Designing a minibinder against phosphoglycerate mutase

The target was phosphoglycerate mutase, an enzyme known for moving a phosphate between positions on glycerate. The site spanned loops and a helix, with exposed hydrophobic side chains bordered by polar and charged ones. Everything said here about structures and binding comes from computational prediction, not measurement.

Target sequence: MSEQKIVLVRHGQTEWNKAGRLHGRSDLPMNDTGVRQAQQLAIDLSMQGPWAAVYSSPLFRALQTAQIIANGIGTRALYENPELMEQDFGDWEGKLVGHPADEQRQLNIASGETEQHLVERAVNALFKICQQHPGENVLVVSHGALISSVLSALTEEADPRVAIGTYRELDSQLLINYVSREPLWH

Starting binder, 66 residues: MEDFKNFSERLKFKGRDLKILISDDEVYAWEKNSNGIVTFDLSPDGKFETLEDIADFAVKLLEELE

The two are predicted to dock like this:
Amino acid sequence: MSEQKIVLVRHGQTEWNKAGRLHGRSDLPMNDTGVRQAQQLAIDLSMQGPWAAVYSSPLFRALQTAQIIANGIGTRALYENPELMEQDFGDWEGKLVGHPADEQRQLNIASGETEQHLVERAVNALFKICQQHPGENVLVVSHGALISSVLSALTEEADPRVAIGTYRELDSQLLINYVSREPLWH
Amino acid sequence: MEDFKNFSERLKFKGRDLKILISDDEVYAWEKNSNGIVTFDLSPDGKFETLEDIADFAVKLLEELE
Repeated sequence: MSEQKIVLVRHGQTEWNKAGRLHGRSDLPMNDTGVRQAQQLAIDLSMQGPWAAVYSSPLFRALQTAQIIANGIGTRALYENPELMEQDFGDWEGKLVGHPADEQRQLNIASGETEQHLVERAVNALFKICQQHPGENVLVVSHGALISSVLSALTEEADPRVAIGTYRELDSQLLINYVSREPLWH
Repeated sequence: MEDFKNFSERLKFKGRDLKILISDDEVYAWEKNSNGIVTFDLSPDGKFETLEDIADFAVKLLEELE
């Protein structure tokens, strides 16, 4: 194990999670269940520190989760990073997951973000975060598609799901290894 | 998408950088380096006439967290 761990937190439940609707960049708060999930996360993570900082997607469901966690672990080091936002699903935002709208809406899927772009911006952001906190553990609050895609890219898992209001641990060495093989053109 | 209206803006108000979300007649507000997120209802009594009214009340609540 390296000296540095990144903990990737998926925000707590929203009404759209409960209803099975895609969020993307649509901005929604957590529901009451989500708040309780974030409170439990704060308890669990307070037992594991120390934590150098909490980084969050600026989307409110993630900000709420991150603020609850920061309070519970006793830090004011909470930072927004727009590169941690959920995948942009374009015209599919608000639609039921797995329910085809019509062929015209499927043709508009190009208005969203590719998985390749999602992984590139997320990996770049995580790499920069790790460099800002050498040898220190960090918390990153983000979203289901972002976390799943990053883990799939770094660990070669085909479908590394993360449940709502839970987290996955990532050894920063996996991130460093990935960046070494995949040049960042920024 | 017609089942609710969202308002989500970053707002500079009296030198503060606020993130304000309005969803289902509830206001959620956050400020960088605050101790939390505040919530309050857009009361049916019409208490808030402008976004500035909402922001002013949000700031008062955020200050109480200090």

The binder presented a beta sheet to the site. Its Lys19, Leu21, Tyr28, Trp30 and Ile37 gathered around the target's Phe60, while its Ser8 and Arg10 reached the target's Asp27 and Glu80, respectively. Each trial changed the baseline, meaning the best design so far, and was compared with it.

The first trial, Lys19Arg/Asn33Gln/Gly36Leu/Ile37Leu, gave a poorer predicted binder. On the binder's second strand, Lys19 had formed a salt bridge with the target's Asp27, hydrogen bonded to its Pro58 backbone and lain against its Phe60 and Leu63. Arginine kept the charge, but its broader tip may have fitted less well. The variant could not be placed reliably on the target, so no single change could be blamed.

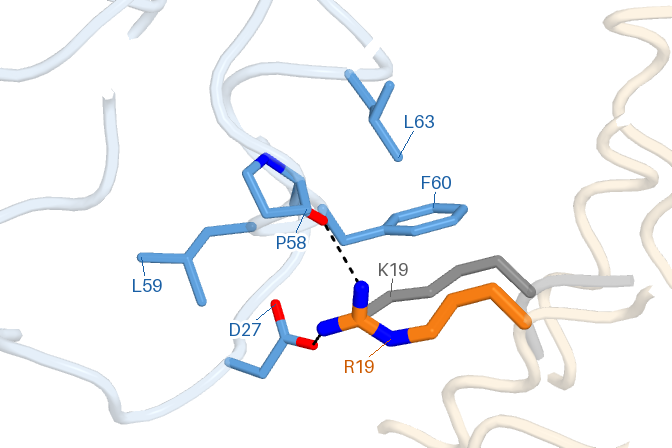
Lys19Arg near the target's Asp27, Pro58, Phe60 and Leu63, with the old side chain gray, the new one orange and target residues blue. The close-ups each come from a single predicted structure, whose polar contacts are dashed; a bond that most other predictions lack is treated as absent in the text.

Lys19Phe/Leu21Glu/Ala29Ser was predicted to impair binding. It removed the positive charge facing the target's Asp27 and put a carboxylate where the binder's Leu21 had nestled among the target's Asp27, Leu28, Pro29 and Phe60. Charge repulsion and lost hydrophobic packing were plausible causes, although no dependable complex emerged.

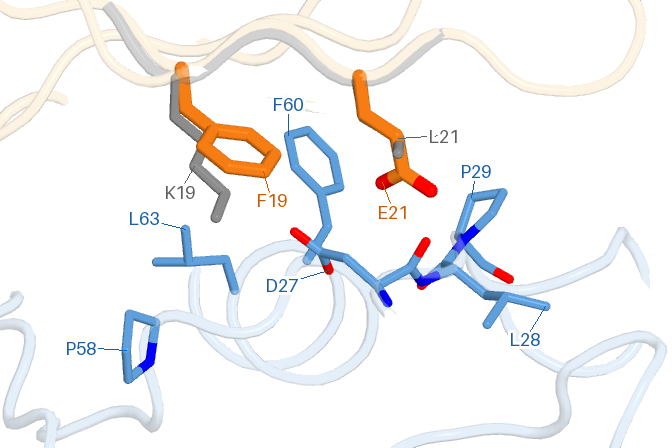
Lys19Phe/Leu21Glu, laid onto the baseline pose, with the target's Asp27, Leu28, Pro29 and Phe60.

Asn6His/Lys19Asp/Ala29Met/Gly36Thr also produced a poorer predicted binder, with an uncertain placement. The binder's Asn6, Ala29 and Gly36 had made little or no contact. Suspicion therefore fell on its position 19, where an acid replaced the salt bridge partner of the target's Asp27.

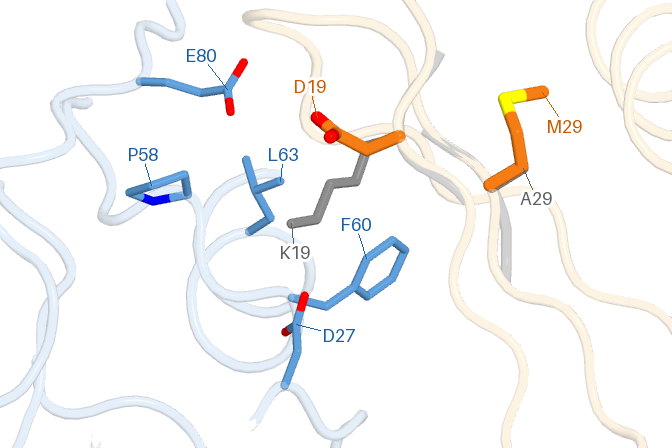
Lys19Asp/Ala29Met, superimposed on the baseline pose, with the target's Asp27, Phe60 and Leu63.

The next trial, Phe4Tyr/Lys19Arg/Leu21Tyr/Trp30Tyr, was predicted to impair binding. It altered the binder's Lys19, Leu21 and Trp30 together, all of which had rested on the target's Phe60. Individually modest substitutions may have added up to a surface of the wrong shape, but the new contacts could not be established.

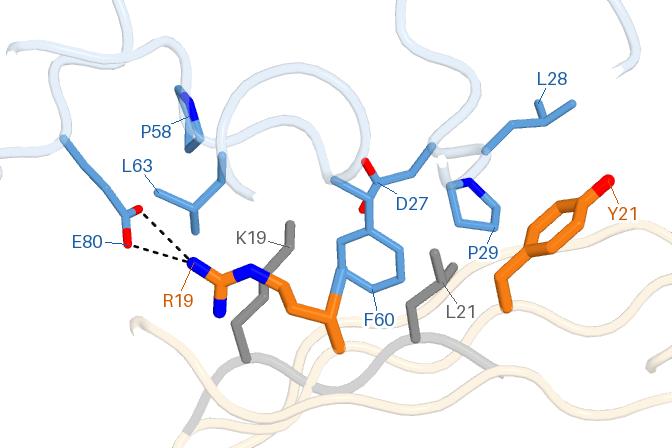
Lys19Arg/Leu21Tyr beside the target's Asp27, Pro29, Phe60 and Leu63.

With Trp30Arg/Ser34Lys/Asn35Gly, the design became a poorer predicted binder and had no clear position on the target. Trp30, on the binder's third strand, had covered the target's Phe60, Leu63, Gln67 and Glu80 and hydrogen bonded to that Gln67. A flexible, charged arginine was probably a weak substitute for this broad ring. The baseline remained the starting design.

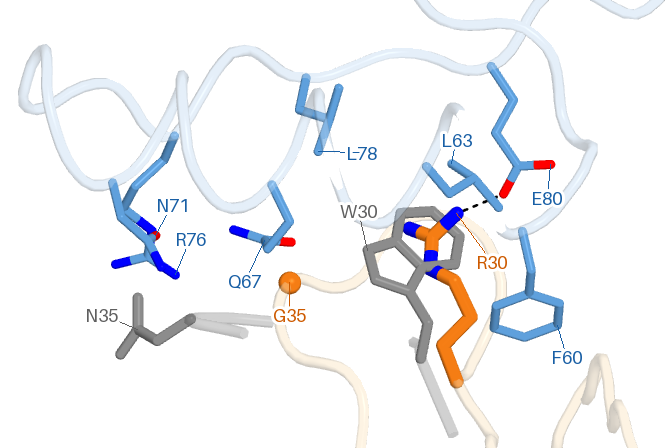
Trp30Arg/Asn35Gly with the target's Phe60, Leu63, Gln67, Asn71 and Glu80.

Ser23Tyr was predicted to improve binding. The small serine on the binder's second strand had only grazed the target's Pro29, whereas tyrosine packed against both Leu28 and Pro29 of that loop. Aromatic rings sit well against proline, and the gain likely came from covering exposed hydrophobic surface. This lone change entered the baseline.

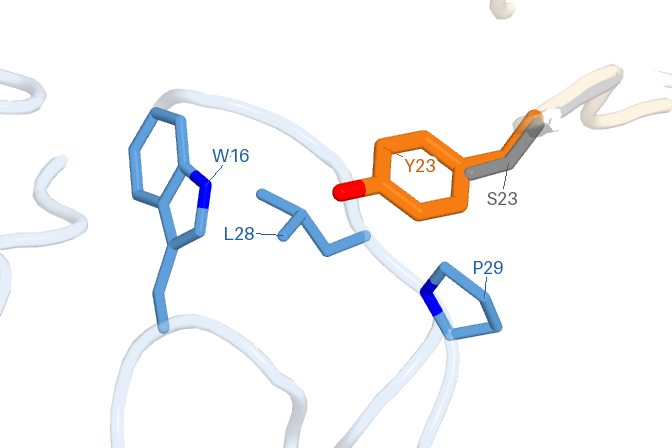
Ser23Tyr next to the target's Trp16, Leu28 and Pro29.

Arg10Ile/Tyr23Phe/Ala29Pro/Asn35His yielded a much poorer predicted binder, for which no reliable arrangement was found. It gave up the binder's Arg10 salt bridge to the target's Glu80 and put proline into the third strand. Proline lacks the backbone hydrogen used in strand pairing and may have distorted the sheet. The cost of removing the binder's Tyr23 hydroxyl could not be separated out.

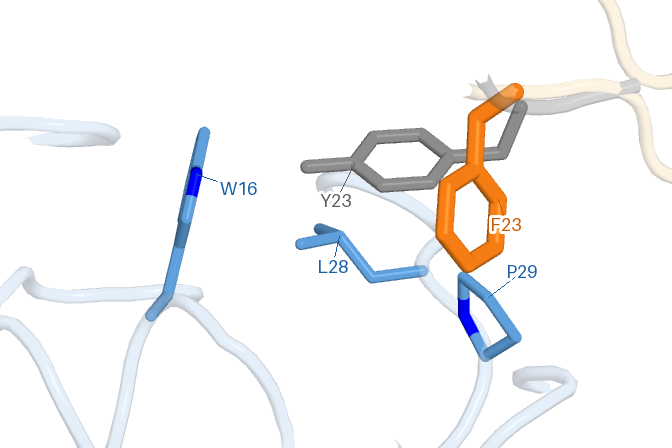
Tyr23Phe, laid onto the baseline pose, with the target's Trp16, Leu28 and Pro29.

Trp30Phe alone was predicted to impair binding. The smaller ring still met the target's Phe60, Leu63 and Gln67, but no longer reached its Leu78 and Glu80 or donated a hydrogen bond to its Gln67. Nearby, the binder's Asn35 lost hydrogen bonds to the target's Asn71 and Arg76, while the binder's Asn33 and Ser34 gained backbone hydrogen bonds. That exchange apparently did not compensate, and tryptophan stayed.

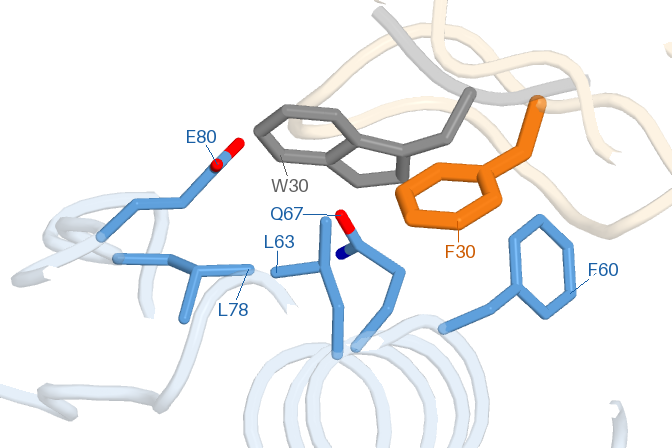
Trp30Phe among the target's Phe60, Leu63, Gln67, Leu78 and Glu80.

Arg10Tyr/Glu26Ile/Lys32Arg/Asn35His made a better predicted binder. The salt bridge to the target's Glu80 passed from the binder's Arg10 to its new loop residue Arg32, and Tyr10 settled against the target's Pro58. The binder's His35 preserved the hydrogen bonds to the target's Asn71 and Arg76 and added packing on that arginine, while the binder's Ile26 made no lasting contact. Keeping the charge pair while adding packing may explain the gain. All four changes were carried forward.

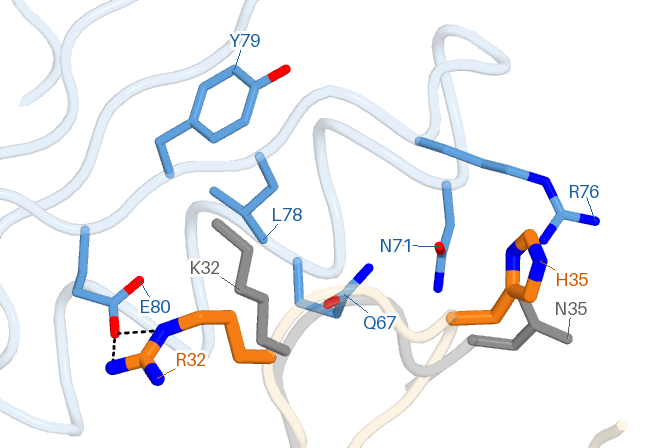
Asn35His/Lys32Arg with the target's Asn71, Arg76, Leu78 and Glu80.

Asp3Lys/Tyr23Asp/Ser34Thr/His35Gly was predicted to impair binding greatly. The binder's Asp23 touched the target's Pro29 but no longer its Leu28, and the binder's Gly35 lost the contacts with the target's Asn71 and Arg76. Packing by the binder's Tyr10 and Ile37 disappeared too, suggesting that removing rings at both edges had loosened the wider interface.

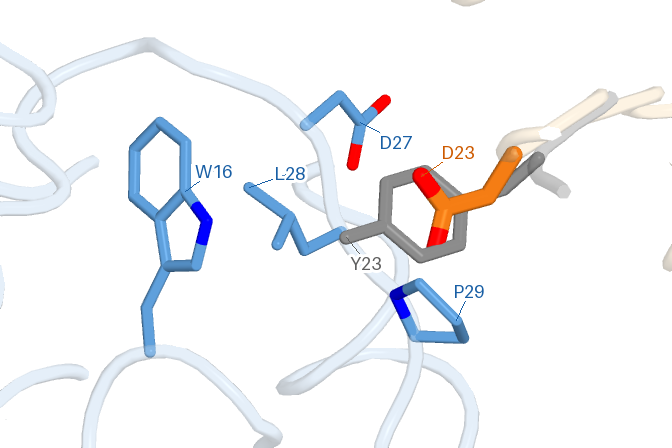
Tyr23Asp near the target's Asp27, Leu28 and Pro29.

A much poorer predicted binder came from Tyr10Trp/Tyr28Val/Trp30Asn. The binder's Tyr28 had lain against the target's Pro29 and Phe60, alongside the binder's Trp30. Shrinking both third-strand aromatics probably left the hydrophobic center of the site poorly covered, and the model found no convincing complex.

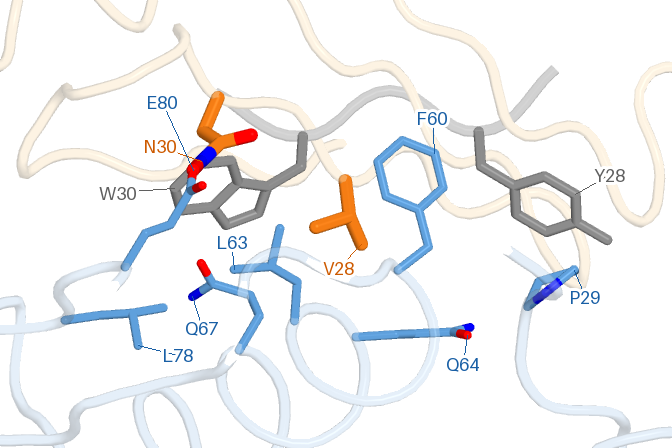
Trp30Asn/Tyr28Val facing the target's Pro29, Phe60, Leu63 and Gln67.

Tyr10Phe/Tyr28Lys/Arg32Asn/Gly36Phe was predicted to impair binding severely, leaving the placement unresolved. A charged lysine replaced the ring over the target's Pro29 and Phe60, and neutral asparagine could not keep the salt bridge to its Glu80. Either loss might have mattered, as might the added bulk at the binder's position 36.

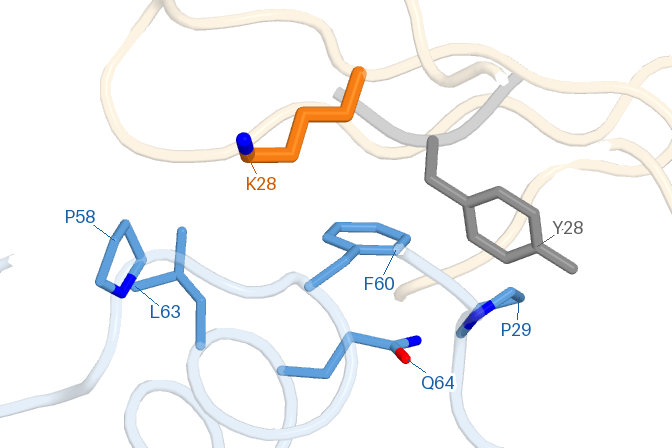
Tyr28Lys with the target's Pro29, Phe60 and Gln64.

Phe13Arg/Trp30Phe/Ser34Thr/Asp45Ser was predicted to improve binding. The binder's Phe30 again covered only the target's Phe60, Leu63 and Gln67, but now the binder's His35 packed on the target's Leu78 and hydrogen bonded to its backbone. Contacts with the target's Pro58, Leu63 and Asn71 were lost by the binder's Tyr10, Lys19 and His35, respectively, and the other three new residues made no steady contact.

Trp30Phe had been unfavorable by itself in an earlier baseline. Here histidine may have taken over the surface that tryptophan vacated, though the accompanying changes could also have contributed. The whole set became the baseline.

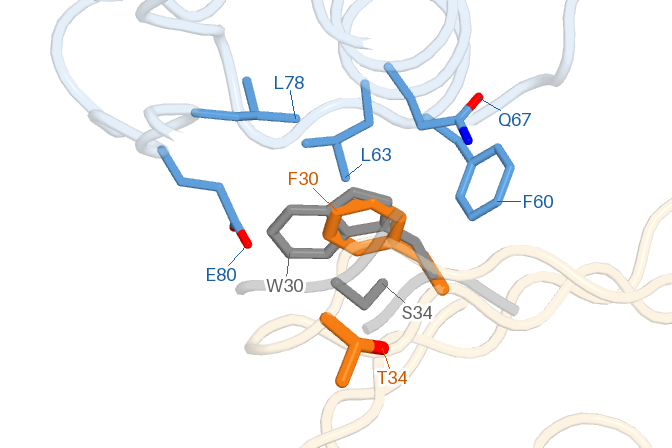
Trp30Phe/Ser34Thr with the target's Phe60, Leu63, Gln67 and Leu78.

Tyr10Lys/Tyr23Phe/Arg32His/His35Leu gave a far poorer predicted binder with no trustworthy placement. A mostly neutral histidine was unlikely to sustain the salt bridge to the target's Glu80, and a leucine side chain could not hydrogen bond to its Leu78 backbone. Once again, the effect of Tyr23Phe was not isolated.

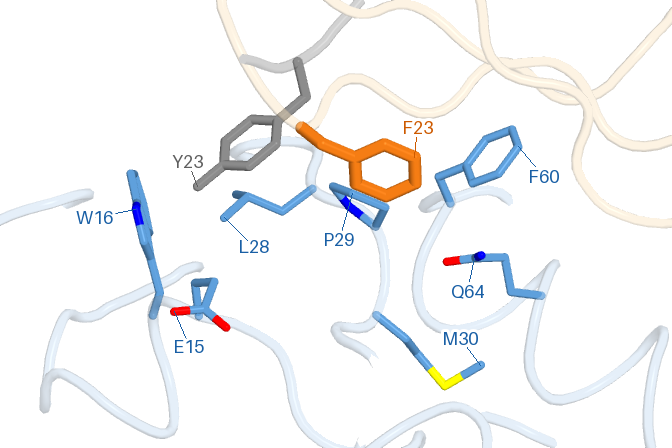
Tyr23Phe, superimposed on the baseline pose, with the target's Trp16, Leu28 and Pro29.

Tyr28Ala/Phe30Lys/His35Tyr was predicted to impair binding sharply. It removed both third-strand rings from the target's Phe60 and replaced the histidine beside its Leu78. With no reliable complex to inspect, the loss of central aromatic packing remained a likely but unproven cause.

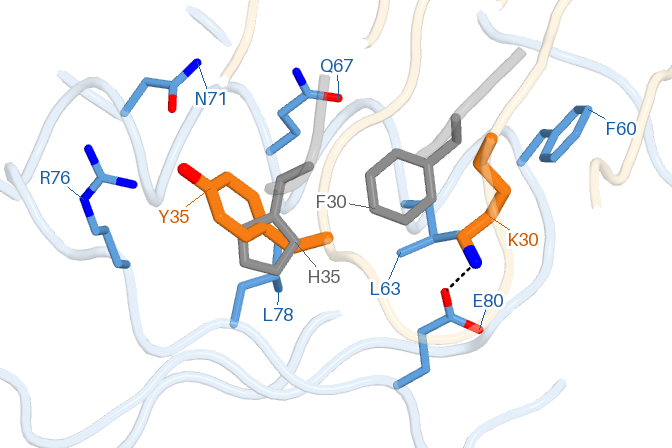
Phe30Lys/His35Tyr with the target's Phe60, Leu63, Gln67 and Leu78.

Lys5Glu/Asp25Gly/Val27Ala resulted in a better predicted binder and was kept. None of these binder positions, two in loops and one on the third strand, steadily touched the target before or after. The contacts did not explain the gain, which may have involved the binder's own fold.

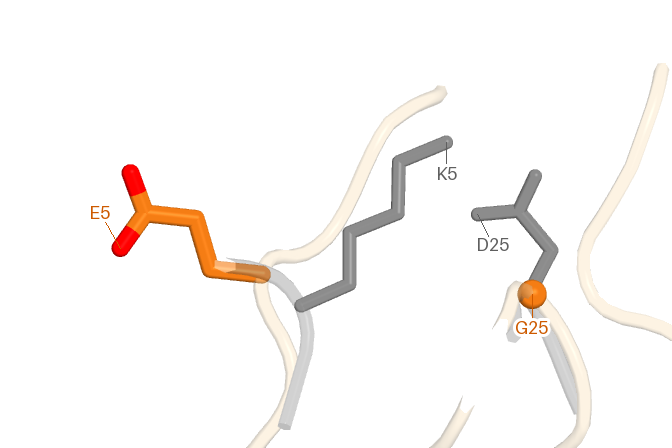
Lys5Glu/Asp25Gly on the binder, with no target residue close enough to be drawn.

That design was the best overall, a far better predicted binder than the start, with a confidently modelled interface.

Final sequence: MEDFENFSEYLKRKGRDLKILIYDGIAYAFERNTHGIVTFDLSPSGKFETLEDIADFAVKLLEELE

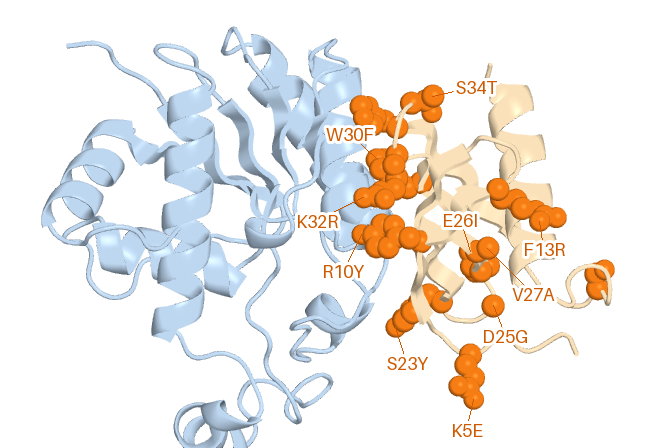
The whole final complex, with the target pale blue, the binder pale orange and side chains that differ from the start as orange spheres.

The predictions favored a broad hydrophobic face over the target's Leu28, Pro29, Phe60 and Leu63, supplied by the binder's Leu21, Tyr23, Tyr28 and an aromatic at position 30. Tyr23 had the most direct support, from a single change, while the preferred ring at 30 seemed to depend on its surroundings. The binder's Ile37, never tested alone, extended this face to the target's Gln64 and Gln67.

Around that face, the predictions favored complementary polar partners: the binder's Lys19 and Ser8 for the target's Asp27, its Arg32 for the target's Glu80, and its His35 for the target's Leu78 backbone. They disfavored variants that replaced Lys19, put small or charged residues in place of the central rings, left Glu80 without a positive partner or introduced proline into the sheet, although each of these warnings came from combined changes.